The starting design is a 66-residue helical minibinder set against the [ribosomal protein bS18]-alanine N-acetyltransferase from Moraxellaceae.

Target sequence: MKQQISHMLTEQSESDLSQIAQLEKQLFSVGSWTDDVLQEFFSQRHTHFFVMRLDNKIMGYCMTQVMFDTAEILRIGVGRAHQGQGVAKQILMDVMTFLRNIKVDKLLLEVRNDNLSAIGLYQGFDFKQIHVRKNYYDNKDGTFTDALILQKGLD

Starting binder: NLEEKEEKVYEKLYEAAKKILGVEDPEEEKRLIDEVVEELIKEFGIMEEFREQLFRRVLYAKIQMQ

Predicted starting complex, target first:
Amino acid sequence: MKQQISHMLTEQSESDLSQIAQLEKQLFSVGSWTDDVLQEFFSQRHTHFFVMRLDNKIMGYCMTQVMFDTAEILRIGVGRAHQGQGVAKQILMDVMTFLRNIKVDKLLLEVRNDNLSAIGLYQGFDFKQIHVRKNYYDNKDGTFTDALILQKGLD
Amino acid sequence: NLEEKEEKVYEKLYEAAKKILGVEDPEEEKRLIDEVVEELIKEFGIMEEFREQLFRRVLYAKIQMQ
């Protein structure tokens, strides 16, 4: 019987950050973050890393950052072998529980307007669109895609 | 120290958002935020990979102040 656990990283681990960097390369062909960039994010005062493990392997992660009473999701990723299994949903629930506990009022994120799966997930959590960054994502084929800024209140 | 450095960066980001509250033109908004972010990167030796993070912090603060 598998038990999936999502938790916040409280110590910097080269092994954990290396696993996240490998997932970054798998999931983001452009703009993936390397070990040293992840180490710098981890060292930032208000940045929090959440991971879900299966057999001591990171199968999904989320990076958040708090600025005053607002938080941003910097990245959320699920390894391809583990997608479609509710991993992102569970991590997001745990992130919001943590943010409520530290009295954060709002959670924001950006998503490609063509990422219908992610948009559906966020709408299920009552995120609402509050802004659009037109042509923000360069697809590298002469086309561009908008970034939607979504917000959820955390009462 | 490092905590003071981070606090100064946050203060400058917040003040930048306040200064552009009335700016509605997306191109002018982007230009003003880019200018502050460039100055922060140079002043505090911030890695180029964090440029977009700083940009979003200003933009999000502006949006939240409305």

Helix 3 of the binder supplies most of the interface. Its F50 lies against target E40 and F41, Q53 hydrogen-bonds to target Q44 and Q65, R56 forms a salt bridge with target E72, and Y60 rests on target E72, L108 and I149. Helix 1 meets the target loop at R45 and H46.

All structures and binding effects here come from computation, not from laboratory measurement. Each design is made from, and compared with, the best one so far, called the template.

## Design 1: Y14L

What happens when Y14L trades a helix 1 tyrosine for leucine?

Prediction: Y14L leaves computed binding about unchanged. Neither side chain keeps a steady hold on the target, which may be why the swap matters little. The starting design remains the template.

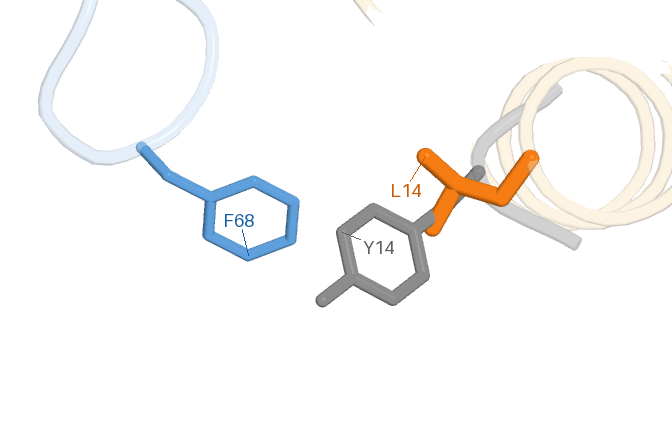
Y14L near target F68, with the old side chain gray, the new one orange and target residues blue. The close-ups each come from a single predicted structure, whose polar contacts are dashed; the text follows the consensus of the predictions, so the two can differ.

## Design 2: L2K

What does L2K do by placing a positive charge near the binder's N-terminus?

Prediction: With L2K, predicted binding is improved, and this becomes the template. Leucine has no lasting target contact, whereas lysine forms a salt bridge with target E40 and a hydrogen bond to S43. Its long, charged side chain seems to suit this polar patch.

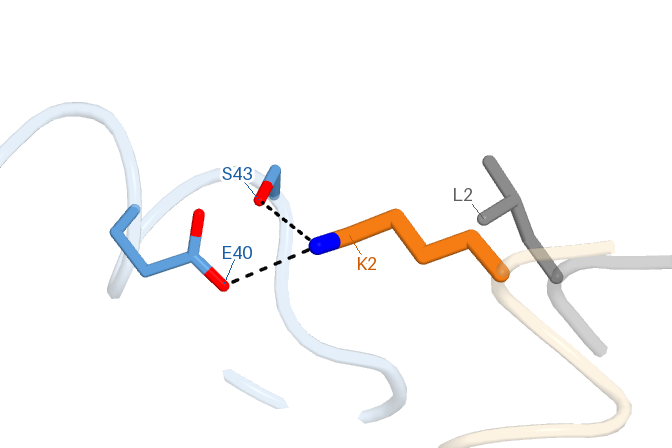
L2K with target E40 and S43.

## Design 3: F50V/F55Y

How does helix 3 respond to F50V/F55Y, which shrinks one phenylalanine and adds a hydroxyl to another?

Prediction: F50V/F55Y scores below the template and is dropped. Binder F50 spans target V37, E40 and F41, but valine reaches only F41. Binder Y55 leans on target R133 as before. Lost coverage at position 50 is the likelier cause, though the mutations are not separated.

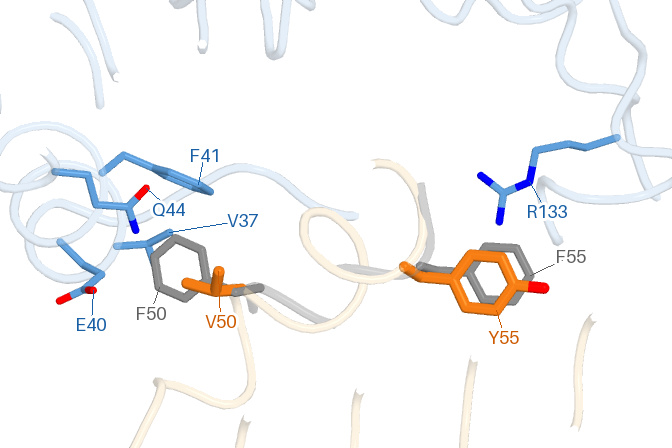
F50V/F55Y with target V37, E40, F41 and R133.

## Design 4: R57A/Y60F

What follows when R57A/Y60F removes a charge and a hydroxyl from helix 3?

Prediction: R57A/Y60F is a better predicted binder, and both mutations carry forward. Alanine gives up the hydrogen bond to target Q65 but still touches M67, and phenylalanine keeps the tyrosine's neighbors. Binder L13 and Y14 now meet target M67 and F68, respectively, so perhaps removing the arginine lets helix 1 settle closer.

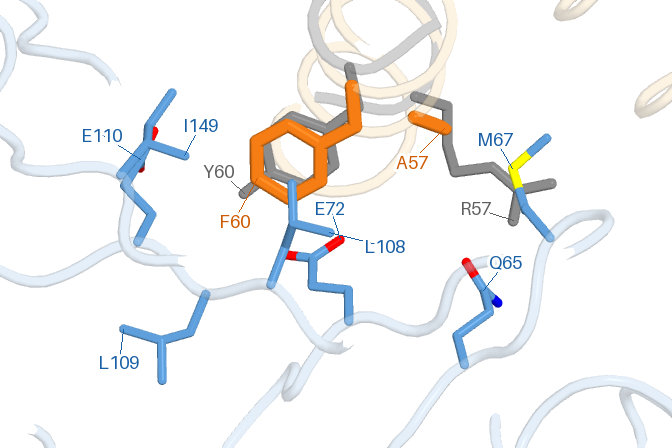
R57A/Y60F with target Q65, M67, E72, L108 and I149.

## Design 5: L13H

How does histidine compare with leucine at the helix 1 site changed by L13H?

Prediction: Computed binding goes down with L13H, so leucine stays. Both residues touch target M67, and the contacts alone do not explain the drop. A polar ring may be a poorer partner for the nonpolar methionine.

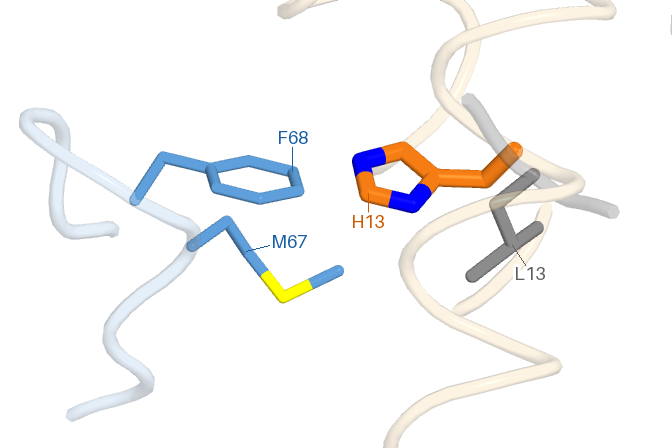
L13H beside target M67 and F68.

## Design 6: K2A/Y10H

What if K2A/Y10H trims the binder's lysine and puts a smaller ring at position 10?

Prediction: K2A/Y10H scores about level with the template, which stands. Alanine loses the links to target E40 and S43, while histidine keeps the tyrosine's contacts with target H46 and M67. Either the lysine's bonds are dispensable here, or the histidine offsets their loss.

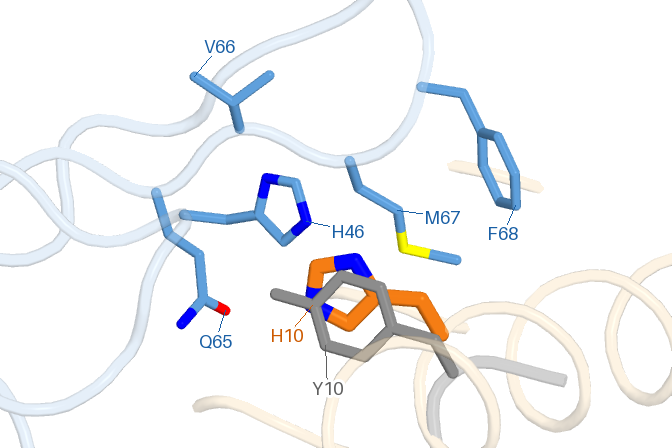
Y10H with target H46, M67 and F68.

## Design 7: F60H

What comes of F60H, which gives this helix 3 position a ring able to hydrogen-bond?

Prediction: F60H is expected to be a weaker binder and is set aside. Histidine gains hydrogen bonds to target E72 and E110 and stays against L108, but loses I149. The new bonds probably fail to repay the lost nonpolar contact and the cost of taking polar groups out of water.

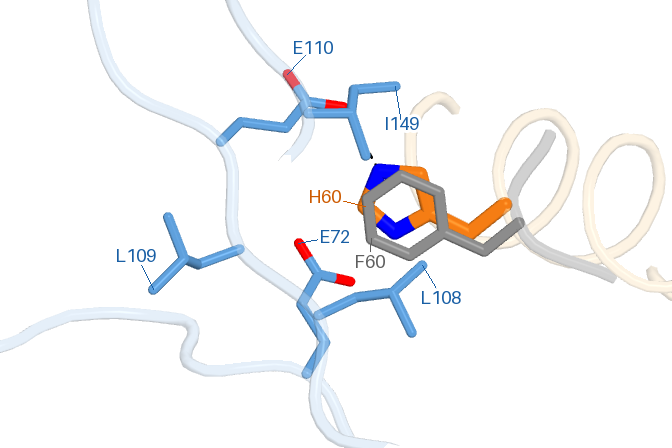
F60H among target E72, L108, E110 and I149.

## Design 8: E7K/F50Y

Where does E7K/F50Y lead, with a reversed charge on helix 1 and an added hydroxyl on helix 3?

Prediction: E7K/F50Y scores far below the template and is discarded. In the template, binder E7 pairs with target R45, and F50 covers target V37, E40 and F41. The mutant cannot be placed reliably on the target, so charge repulsion and a poorly accommodated hydroxyl are only possible explanations.

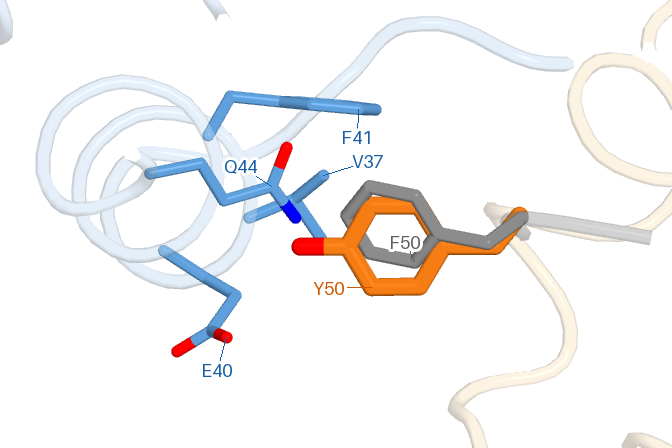
F50Y with target V37, E40, F41 and Q44.

## Design 9: R56T/F60I

What happens when R56T/F60I brings two shorter, branched side chains to helix 3?

Prediction: Computed binding falls sharply with R56T/F60I, and neither mutation is kept. Threonine hydrogen-bonds to target E110 but cannot replace the arginine's salt bridge with E72. Isoleucine touches target E72 and L108 yet misses I149. Losing charge and losing reach may both contribute.

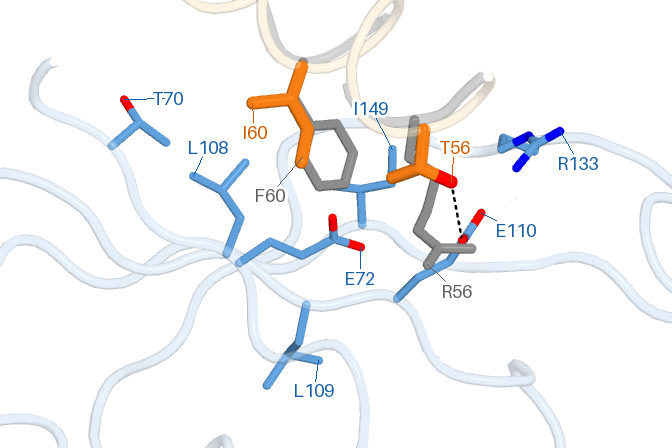
R56T/F60I with target E72, L108, E110 and I149.

## Design 10: E6A/Q53E

Does it matter if E6A/Q53E moves a negative charge from helix 1 to helix 3?

Prediction: E6A/Q53E is a much poorer predicted binder, so the template holds. Alanine loses target Q44, and the salt bridges from binder K2 and E7 to target E40 and R45 disappear. Binder E53 still hydrogen-bonds to target Q65 but also lies against F41, where a partly buried charge could be costly.

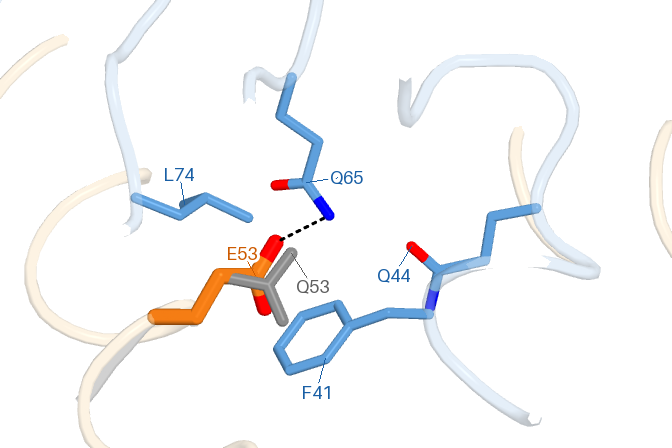
Q53E with target F41, Q44, Q65 and L74.

## Design 11: E49L/F50L

How do the neighboring leucines of E49L/F50L fare early in helix 3?

Prediction: Predicted binding is greatly reduced by E49L/F50L, which goes no further. Binder L49 keeps target V37 but loses W33, and L50 retains only target F41. The salt bridge from binder K2 to target E40 also goes. Like valine, leucine may cover too little at position 50, though its effect is not isolated.

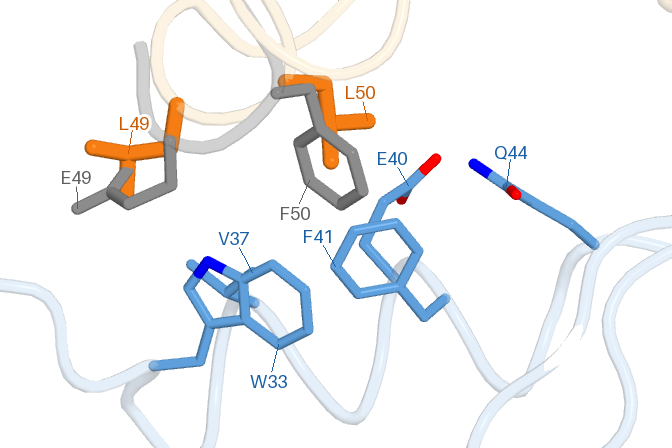
E49L/F50L with target W33, V37, E40 and F41.

## Design 12: Y14F

Now that binder Y14 touches the target, what does removing its hydroxyl with Y14F do?

Prediction: Y14F leaves predicted binding essentially unchanged, and tyrosine stays. Phenylalanine keeps target F68 and adds M67, while binder E52 regains a salt bridge with target R133. The hydroxyl appears unimportant, and the added contacts bring no clear benefit.

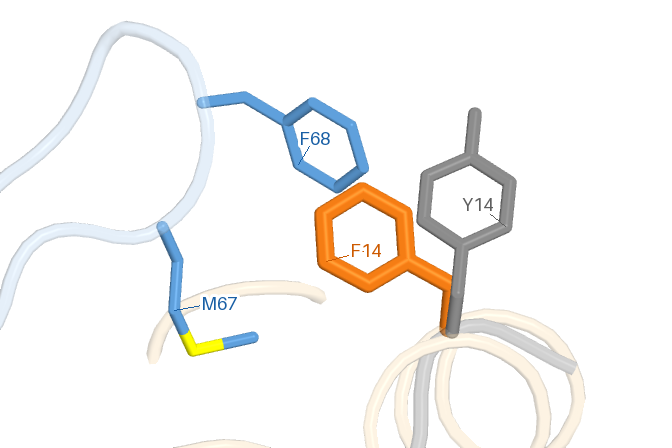
Y14F beside target M67 and F68.

## Design 13: F50Y

What does F50Y do on its own?

Prediction: F50Y is expected to be a far weaker binder and is rejected. Again no dependable bound arrangement emerges, so the hydroxyl is enough to cause a large computed loss without E7K. It plausibly lacks room or a bonding partner where phenylalanine meets target V37, E40 and F41.

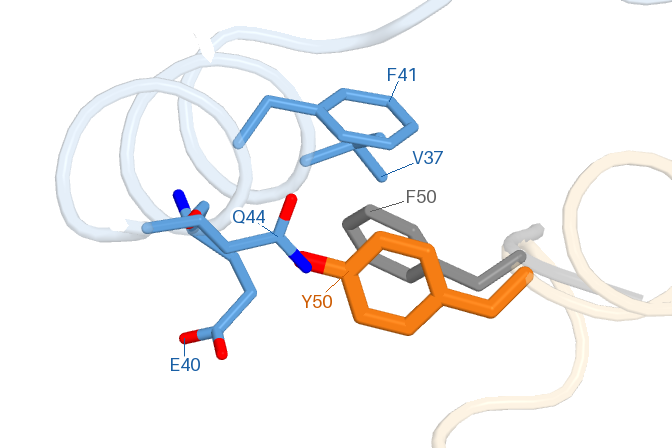
F50Y with target V37, E40, F41 and Q44.

## Design 14: Y10M/I63L

What results from Y10M/I63L, with a flexible side chain on helix 1 and shifted branching on helix 3?

Prediction: Computed binding goes up with Y10M/I63L, making it the template. Methionine keeps target H46 and M67 and adds F68. Where isoleucine only grazes target I130 and I149, leucine sits against H131 and I149, and binder Q64 gains target L108. A closer fit at either site could account for the gain.

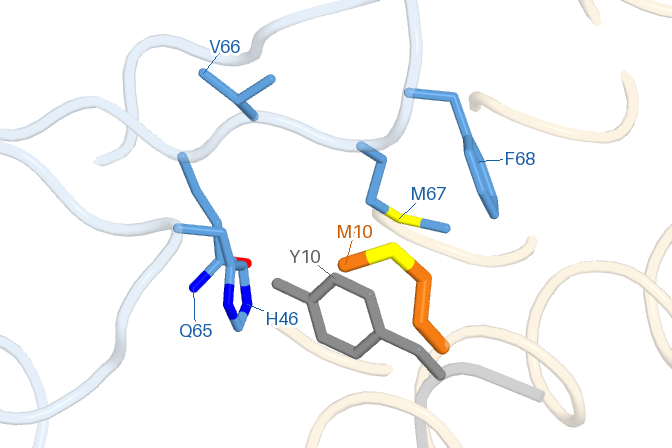
Y10M with target H46, M67 and F68.

## Design 15: E6N/Q53Y

How does the binder fare when E6N/Q53Y neutralizes position 6 and puts a ring at 53?

Prediction: E6N/Q53Y scores far below the template and is not retained. Asparagine loses the hydrogen bond to the backbone of target R45 and only brushes Q44. Tyrosine keeps target Q65 and L74 and adds F41, but binder M47 shifts from target E40 to D36, and binder R56 loses its close fit against target E72. The bulky ring may disturb the seating of helix 3.

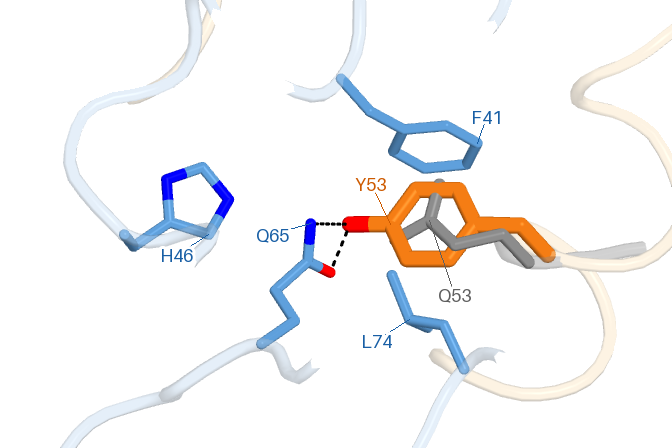
Q53Y among target F41, H46, Q65 and L74.

## Design 16: L59M

Does L59M make a difference by lengthening a nonpolar side chain on helix 3?

Prediction: Computed binding holds about steady with L59M, so the template keeps leucine. Methionine preserves the contact with target R133 and also reaches I149. Either side chain seems adequate here.

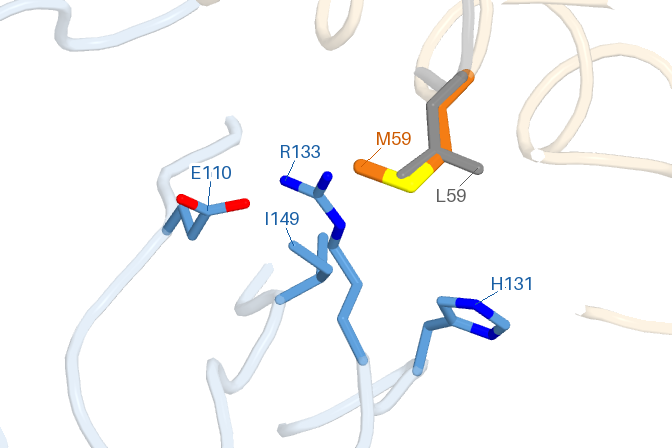
L59M with target H131, R133 and I149.

## Design 17: F50M/Q53V

What happens when F50M/Q53V swaps a ring for a flexible chain and an amide for a small nonpolar group?

Prediction: F50M/Q53V is expected to be a stronger binder and becomes the template. Methionine loses target V37 but holds E40 and F41. Valine gives up the hydrogen bond to target Q65 and nestles against W33, F41 and L74. Binder M47 gains target D36, and binder E52 pairs with target R133. A better match to the hydrophobic patch is a reasonable explanation, though neither mutation is tested alone.

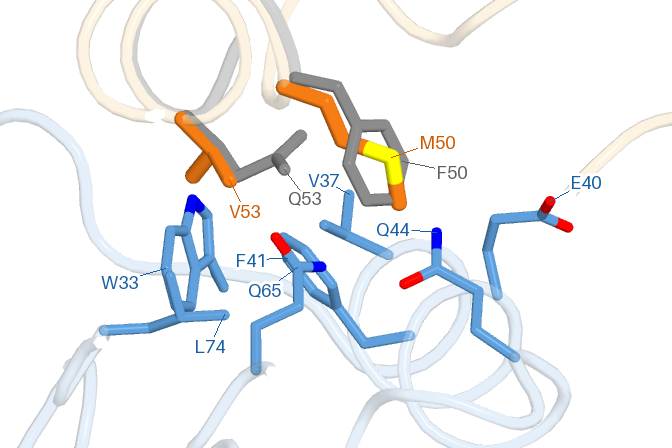
F50M/Q53V with target W33, E40, F41, Q65 and L74.

## The resulting binder

Design 17 is the best overall. It carries L2K/Y10M/F50M/Q53V/R57A/Y60F/I63L and is a far better predicted binder than the start, with a confidently modelled interface.

Final binder: NKEEKEEKVMEKLYEAAKKILGVEDPEEEKRLIDEVVEELIKEFGIMEEMREVLFRAVLFAKLQMQ

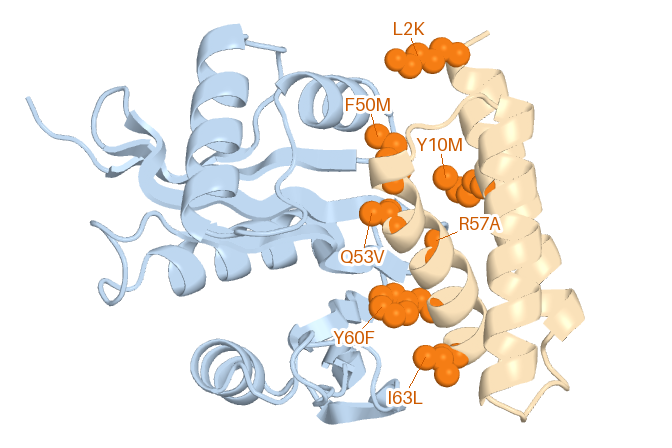
The final complex, with the target pale blue, the binder pale orange and side chains that differ from the start as orange spheres.

## What this target wants

The predictions favor well-fitted nonpolar side chains along helix 3: M50 paired with V53 around target F41, F60 against target L108 and I149, and L63 beside target H131. They also favor keeping binder R56 opposite the acidic target residues E72 and E110. Around target M67 and F68, the preferred binder combination is M10, L13 and a small A57.

Binder positions 14 and 59 tolerate the nonpolar swaps tried. Lysine at position 2 helps when introduced, but has no steady contact in the final interface.

The clearest things to avoid in the binder are tyrosine at 50 and histidine at 13 or 60, each tested alone. Paired mutations also argue, less directly, against valine or leucine at 50, glutamate or tyrosine at 53, and shortening 56 and 60 together. In these predictions, the size and fit of a side chain are generally a better guide than an extra hydrogen bond.